# Side-chain swaps in a nanobody against a Saccharibacillus DUF1858 protein

The target is a DUF1858 domain-containing protein from Saccharibacillus, possibly a single domain of it.

Target sequence: MGKKIDLNRSVHELVGEEPEVATILFALGFKKIVEPSMLETMGKFMTPLKGAKMKRIDPEKMRQAFEAHGYEVESK

The binder is a 116-residue nanobody (VHH), numbered sequentially rather than by an antibody scheme.

Starting sequence: QLQLVESGGGLVQAGGSLRLSCTASGSADVMGWFRQGPGKEREFVAYIFWSRGSTYYADSVKGRFTISRDNAKNTLYLQMNSLKSEDTAVYYCAAFQYRGGLTPVWGKGTRVTVSS

Structure prediction before any mutation:
Amino acid sequence: MGKKIDLNRSVHELVGEEPEVATILFALGFKKIVEPSMLETMGKFMTPLKGAKMKRIDPEKMRQAFEAHGYEVESK
Amino acid sequence: QLQLVESGGGLVQAGGSLRLSCTASGSADVMGWFRQGPGKEREFVAYIFWSRGSTYYADSVKGRFTISRDNAKNTLYLQMNSLKSEDTAVYYCAAFQYRGGLTPVWGKGTRVTVSS
Repeated sequence: MGKKIDLNRSVHELVGEEPEVATILFALGFKKIVEPSMLETMGKFMTPLKGAKMKRIDPEKMRQAFEAHGYEVESK
Repeated sequence: QLQLVESGGGLVQAGGSLRLSCTASGSADVMGWFRQGPGKEREFVAYIFWSRGSTYYADSVKGRFTISRDNAKNTLYLQMNSLKSEDTAVYYCAAFQYRGGLTPVWGKGTRVTVSS
């Protein structure tokens, strides 16, 4: 397990720290939030877990996607 | 702007194979394949991190599809085996350039039709 990720942090913060997070989210179906204009606005308030709920994506599938990229996903 | 040109699509019988190619006019940090079936949203298929070579696949294609690259030719490949009718879609090459924005650049797509 490499780096930790907190999926309750904003998309803006997570992507700013690790650009590959945008690619992972895009692959999961989060296509608009990583666009520059959306990232600089809604991305400051949206989190991966909130986005998963909105798009009806199983949170466990999201966890597995990040774990497959070497992240240790922090719960809660 | 980065340009992506796909090729290799066509008509194939279920159980068959196809190999898609995508040539990029420049470099990208991640390249991959997405597809859009009839009446569906464009969905993730696979990608490869260009520098380190690590790959990731959608569950629906694991074990059947293989993504690969040729660095010297700036070319991305998708080997599709054991094709099923649900694989019928327009397949789009995508490239992610961290410095140029975080959304992908898209190719125009290549159609794959899997007949039973």

The site is mostly helical. Target Ala22, Thr23, Phe26 and Ala27 form a largely nonpolar patch, bordered by Pro19 and Glu20, by Lys31, Val34 and Glu35, and by Ala68 and His69. Every structure and binding outcome here is computed rather than measured.

Each candidate makes one swap in the working design, the best sequence so far, and is compared with it.

## 1. Phe96 to Ser

With Phe96 swapped to Ser, predicted binding is greatly reduced. The phenyl ring lies against target Thr23 and Phe26, whereas the serine variant cannot be placed reliably. A small polar side chain probably leaves this patch poorly covered. Phe96 stays.

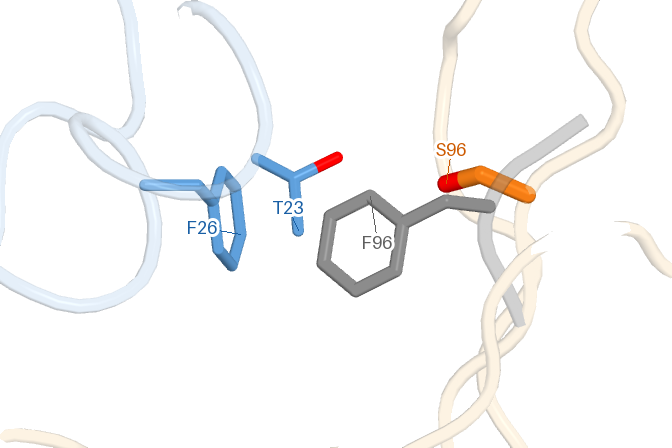
Phe96 (gray) to Ser (orange), laid onto the earlier pose, with target Thr23 and Phe26 in blue. These views use one predicted model apiece and draw its polar contacts as dashes; only those that persist from model to model count as bonds in the text.

## 2. Leu102 to Trp

The modelled effect of Leu102 to Trp is much poorer target engagement. Leucine sits against target Val15 and Ala22, and no convincing pose emerges with tryptophan. The indole may be too large for a spot shaped for leucine. The swap is dropped.

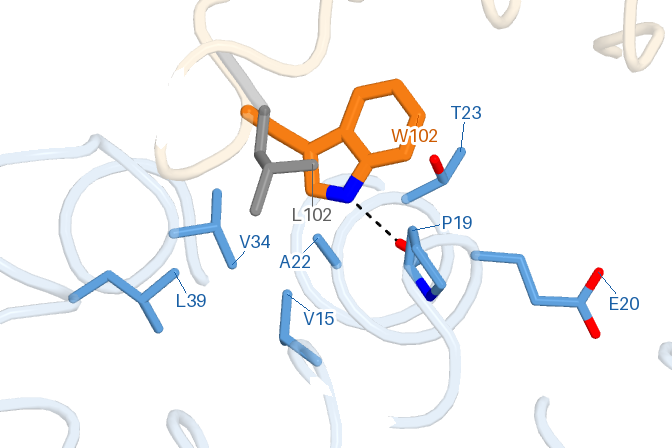
Leu102 to Trp among target residues including Val15, Ala22 and Val34.

## 3. Leu102 to Pro

One would expect the Leu102 to Pro variant to bind more weakly than the working design. Its placement is uncertain. Proline is nonpolar, but it may fall short of target Val15 and Ala22, and it constrains the loop backbone. Leucine is kept.

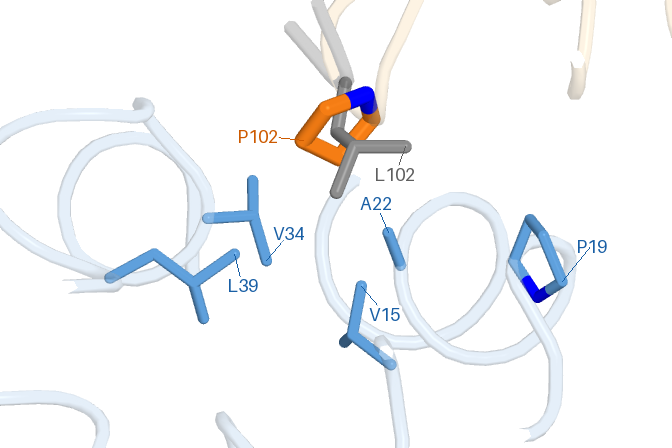
Leu102 to Pro with target Val15, Pro19, Ala22, Val34 and Leu39.

## 4. Thr103 to Tyr

Thr103 to Tyr is annotated as affinity-enhancing in the prediction. Threonine touches target Val34 and Glu35; tyrosine keeps Glu35 and exchanges Val34 for Phe26. Reaching that aromatic ring may contribute, as may retaining a hydroxyl at this polar edge. Tyr103 enters the working design.

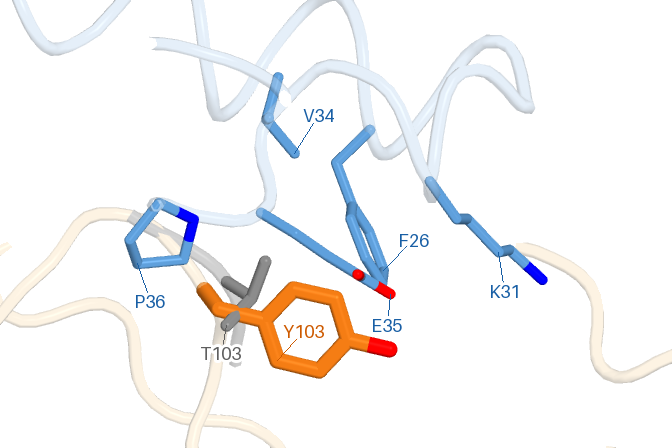
Thr103 to Tyr beside target Phe26, Lys31, Val34, Glu35 and Pro36.

## 5. Tyr47 to Trp

When Tyr47 is swapped to Trp, binding is expected to weaken sharply. Tyrosine rests on target Thr23, Ala27 and His69 and hydrogen-bonds to the histidine. The variant has no dependable pose, perhaps because the wider indole cannot put a polar group where the hydroxyl sits. Tyr47 stays.

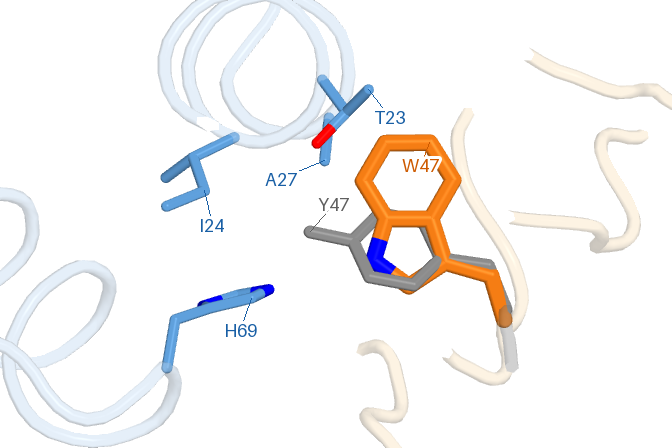
Tyr47 to Trp with target Thr23, Ile24, Ala27 and His69.

## 6. Tyr98 to Ser

With Tyr98 to Ser applied, computed binding falls steeply. The tyrosine covers target Pro19 and Glu20, and without it the complex is poorly defined. Serine also carries a hydroxyl, which suggests that the ring's surface and reach matter here. The working design is unchanged.

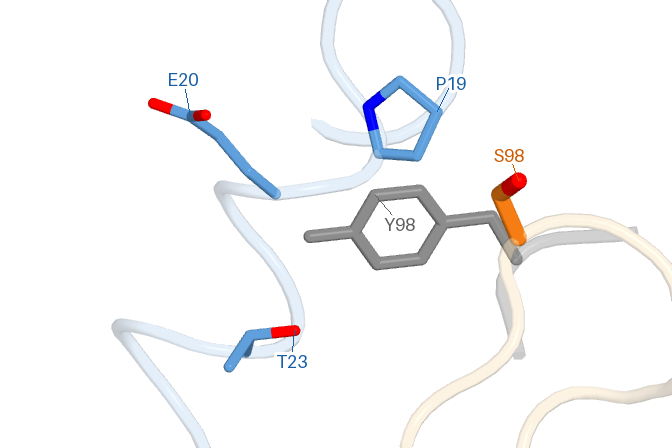
Tyr98 to Ser, overlaid on the earlier pose, with target Pro19, Glu20 and Thr23.

## 7. Tyr47 to Arg

The predicted effect of Tyr47 to Arg is a large loss of engagement. Tyrosine's fit against target Thr23, Ala27 and His69 gives way to an uncertain pose. Arginine can donate hydrogen bonds, but a flexible, charged chain is presumably a poor substitute for a phenol on this surface. The swap is discarded.

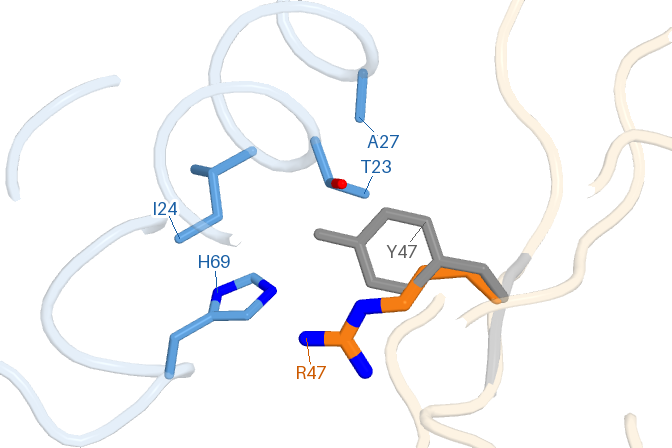
Tyr47 to Arg, laid onto the earlier pose, with target Thr23, Ile24, Ala27 and His69.

## 8. Arg52 to Ser

One would expect the Arg52 to Ser variant to bind far more weakly. Arginine forms a salt bridge with target Glu20, while the serine variant finds no trustworthy placement. Serine has neither the charge nor the length for that pairing, a likely cause of the loss. Arg52 is retained.

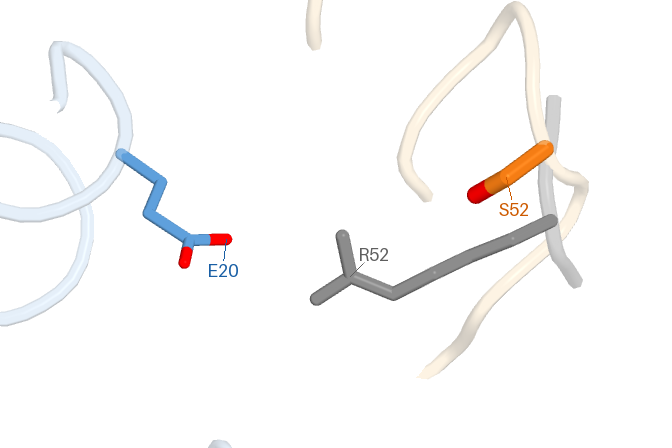
Arg52 to Ser with target Glu20.

## 9. Tyr56 to Ser

Tyr56 to Ser registers as strongly affinity-reducing in the computation. The ring leans on target Ala68 and His69; with serine, the binding arrangement is unresolved. The short side chain probably cannot cover this flank of the site. Tyr56 stays.

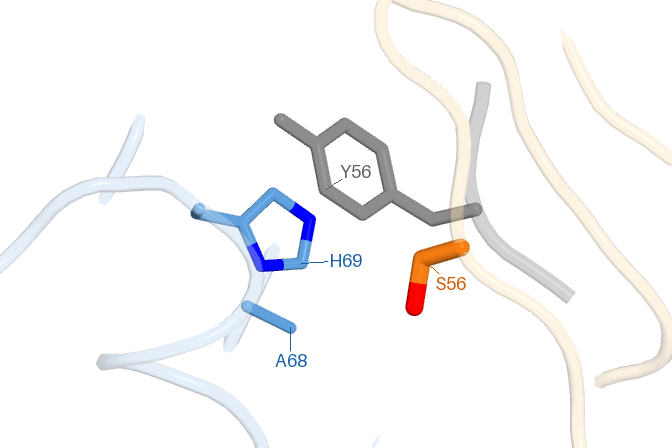
Tyr56 to Ser beside target Ala68 and His69.

## 10. Tyr103 to Phe

When Tyr103 is swapped to Phe, binding is predicted to weaken. Both rings touch target Phe26 and Glu35, so the contacts do not explain the difference. The hydroxyl appears useful, although no hydrogen bond to the target is modelled for it. The working design keeps Tyr103.

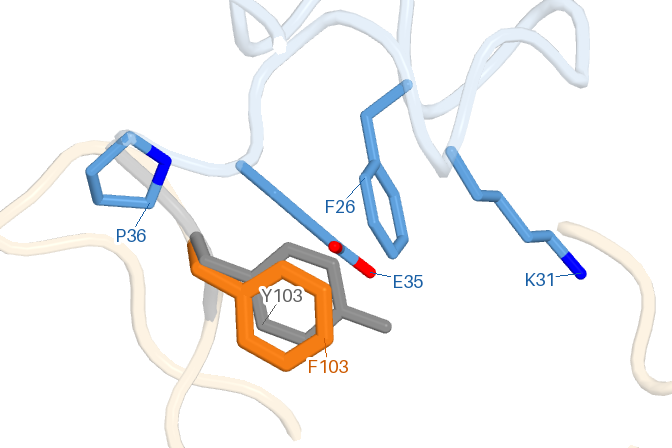
Tyr103 to Phe with target Phe26, Lys31, Glu35 and Pro36.

## 11. Leu102 to Trp

With Leu102 to Trp applied, now alongside Tyr103, predicted binding is greatly reduced. Leucine here meets target Val15, Pro19 and Ala22, and tryptophan again leaves the pose in doubt. The changed neighbour apparently does not relieve the mismatch in shape. Leu102 remains.

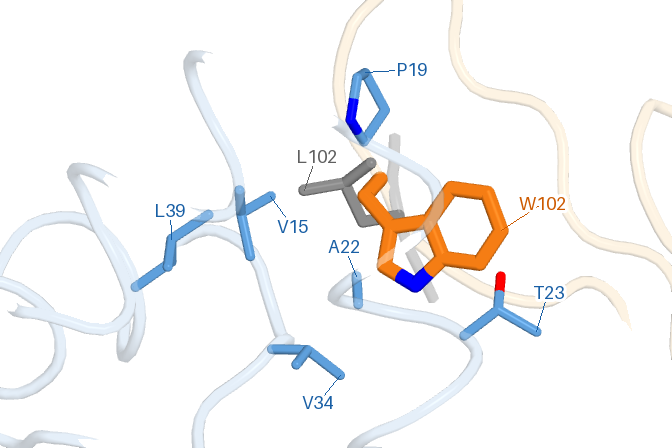
Leu102 to Trp among target residues including Val15, Pro19 and Ala22.

## 12. Phe96 to Leu

The modelled effect of Phe96 to Leu is improved engagement. Leucine keeps the contact with target Phe26 and gives up Thr23, and the interface shifts around it. Binder Phe49 now reaches target Thr23. Binder Leu102 leaves target Val15, meets Phe26 and forms a backbone-to-backbone hydrogen bond with Val34. Binder Tyr103 loses its contacts with target Phe26 and Glu35.

Taken with the serine result, this suggests that position 96 needs hydrophobic bulk, but that a side chain smaller than phenylalanine lets the loop settle more favorably. Leu96 is carried forward with Tyr103.

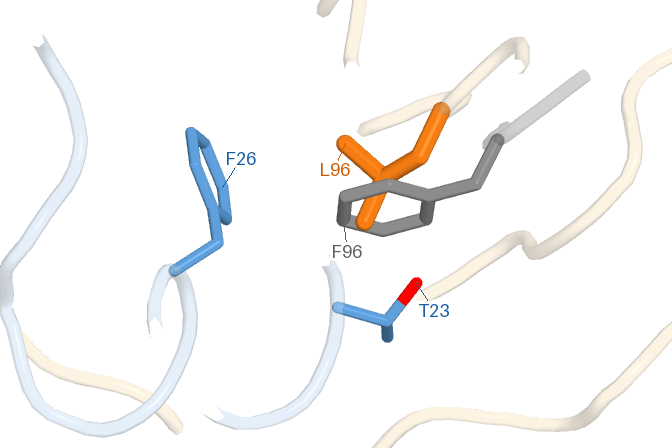
Phe96 to Leu with target Thr23 and Phe26.

## 13. Leu102 to Pro

One would expect Leu102 to Pro, made in the Leu96 background, to bind far more weakly than the working design. Leucine now contacts target Ala22, Phe26 and Val34, while the proline variant cannot be positioned with confidence. Proline may disturb both this packing and the new backbone hydrogen bond, which could explain a larger penalty than in candidate 3. The swap is dropped.

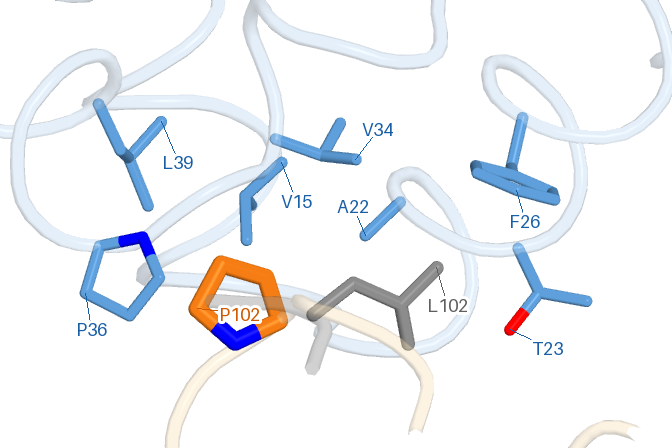
Leu102 to Pro among target residues including Ala22, Phe26 and Val34.

## 14. Tyr47 to Phe

Tyr47 to Phe is predicted to be strongly affinity-reducing. Tyrosine lies on target Thr23 and Ala27 and hydrogen-bonds to His69. Removing only its hydroxyl leaves no reliable pose, which points to that hydrogen bond as an important anchor. Tyr47 is kept.

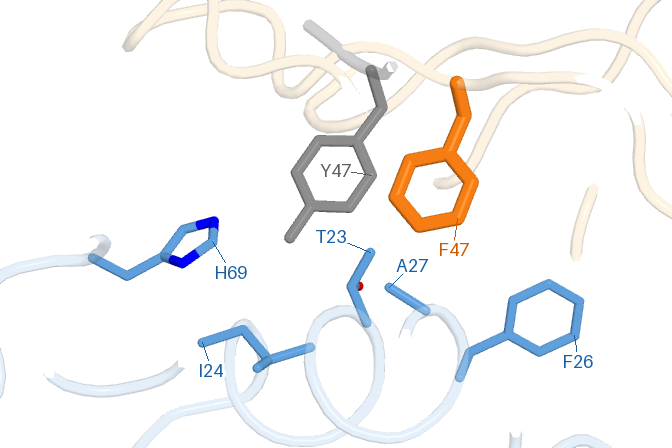
Tyr47 to Phe with target Thr23, Ile24, Phe26, Ala27 and His69.

## 15. Tyr47 to Pro

When Tyr47 is swapped to Pro, binding is expected to weaken greatly. The variant's placement is doubtful. Proline offers neither an aromatic face for target Thr23 and Ala27 nor a hydroxyl for His69, and it may also distort the nanobody's framework strand. The working design stands.

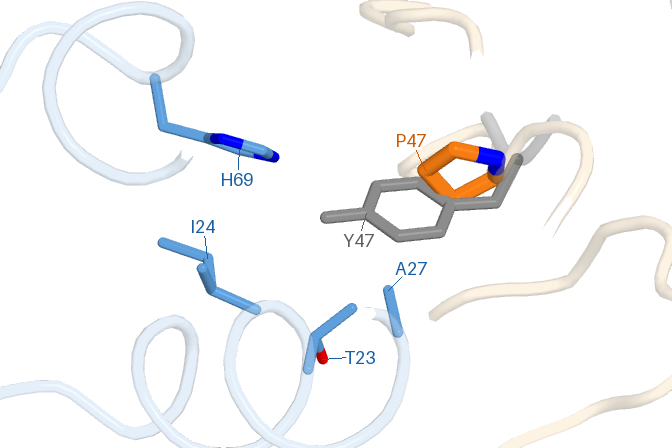
Tyr47 to Pro, overlaid on the earlier pose, with target Thr23, Ile24, Ala27 and His69.

## 16. Leu102 to Tyr

With Leu102 to Tyr applied, modelled binding drops sharply. Leucine's seat against target Ala22, Phe26 and Val34 is replaced by no well-defined arrangement. Together with tryptophan and proline, this implies a preference for a medium-sized, branched aliphatic side chain. Leucine stays.

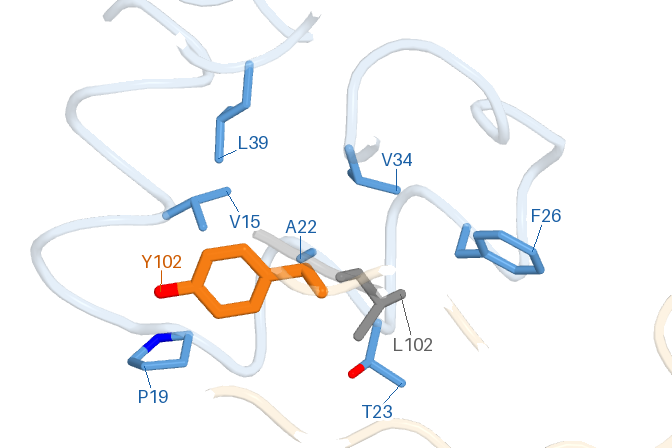
Leu102 to Tyr with nearby target residues including Ala22, Phe26 and Val34.

## 17. Gly100 to Met

The computed effect of Gly100 to Met is much weaker engagement. Glycine only grazes target Pro36 and Leu39, and the methionine variant has no credible pose, so the contacts say little about the cause. The loop may need glycine's backbone freedom, or may lack room for a side chain. Gly100 is retained.

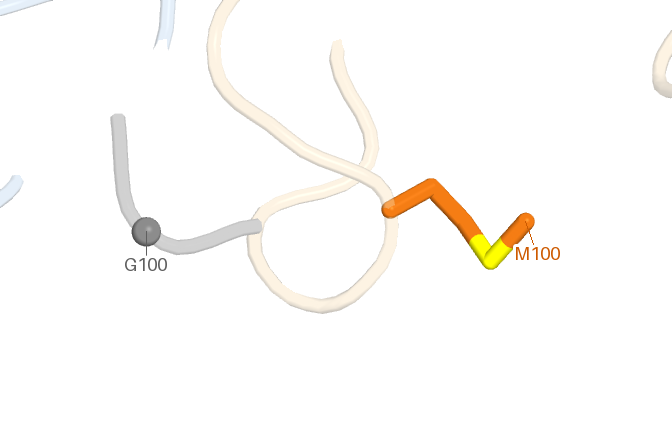
Gly100 to Met, laid onto the earlier pose, with no target residue close enough to be drawn.

## 18. Pro104 to Ala

One would expect the Pro104 to Ala variant to bind more tightly than the working design. Both residues touch target Phe26, so the gain has no evident source in the contacts at this position. Alanine may relax the backbone while keeping a small nonpolar group against the ring. Ala104 is adopted.

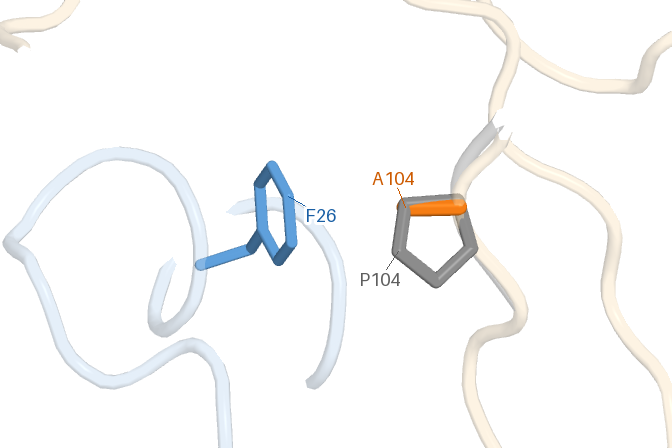
Pro104 to Ala beside target Phe26.

## The final design

The best design overall is candidate 18, which carries Phe96 to Leu, Thr103 to Tyr and Pro104 to Ala. It is predicted to bind far better than the starting nanobody, and its interface is modelled with confidence.

Final sequence: QLQLVESGGGLVQAGGSLRLSCTASGSADVMGWFRQGPGKEREFVAYIFWSRGSTYYADSVKGRFTISRDNAKNTLYLQMNSLKSEDTAVYYCAALQYRGGLYAVWGKGTRVTVSS

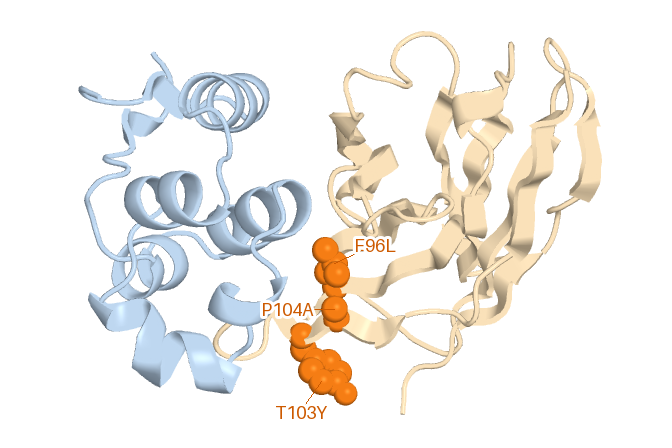
The whole final complex, with the target pale blue, the binder pale orange and the changed side chains Leu96, Tyr103 and Ala104 as orange spheres.

## What this target wants from a binder

The predictions favor a hydrophobic enclosure for target Phe26, built from binder Phe34, Leu96, Leu102, Ala104 and Trp106. Fit seems to count for more than bulk: among the residues tried, leucine is preferred at 96 and 102, and alanine at 104. Leu102 also ties its backbone to that of target Val34. Binder Phe34 and Trp106 are untested, as are Val30, Phe44 and Phe49 elsewhere in the interface.

Around this core, the predictions favor tyrosine at binder position 47, with its hydroxyl bonded to target His69, and arginine at 52, paired with target Glu20. They also favor keeping binder Tyr56 against target Ala68 and His69, and binder Tyr98, which in the final model rests on target Pro19 and hydrogen-bonds to Thr23. Tyrosine is the preferred residue tried at 103, although those comparisons precede Leu96 and it is not among the final contacts.

On the same computed evidence, the swaps to avoid are serine at 52, 56, 96 or 98, large aromatics or proline at 102, methionine in place of Gly100, and replacement of Tyr47, even by a residue as similar as phenylalanine.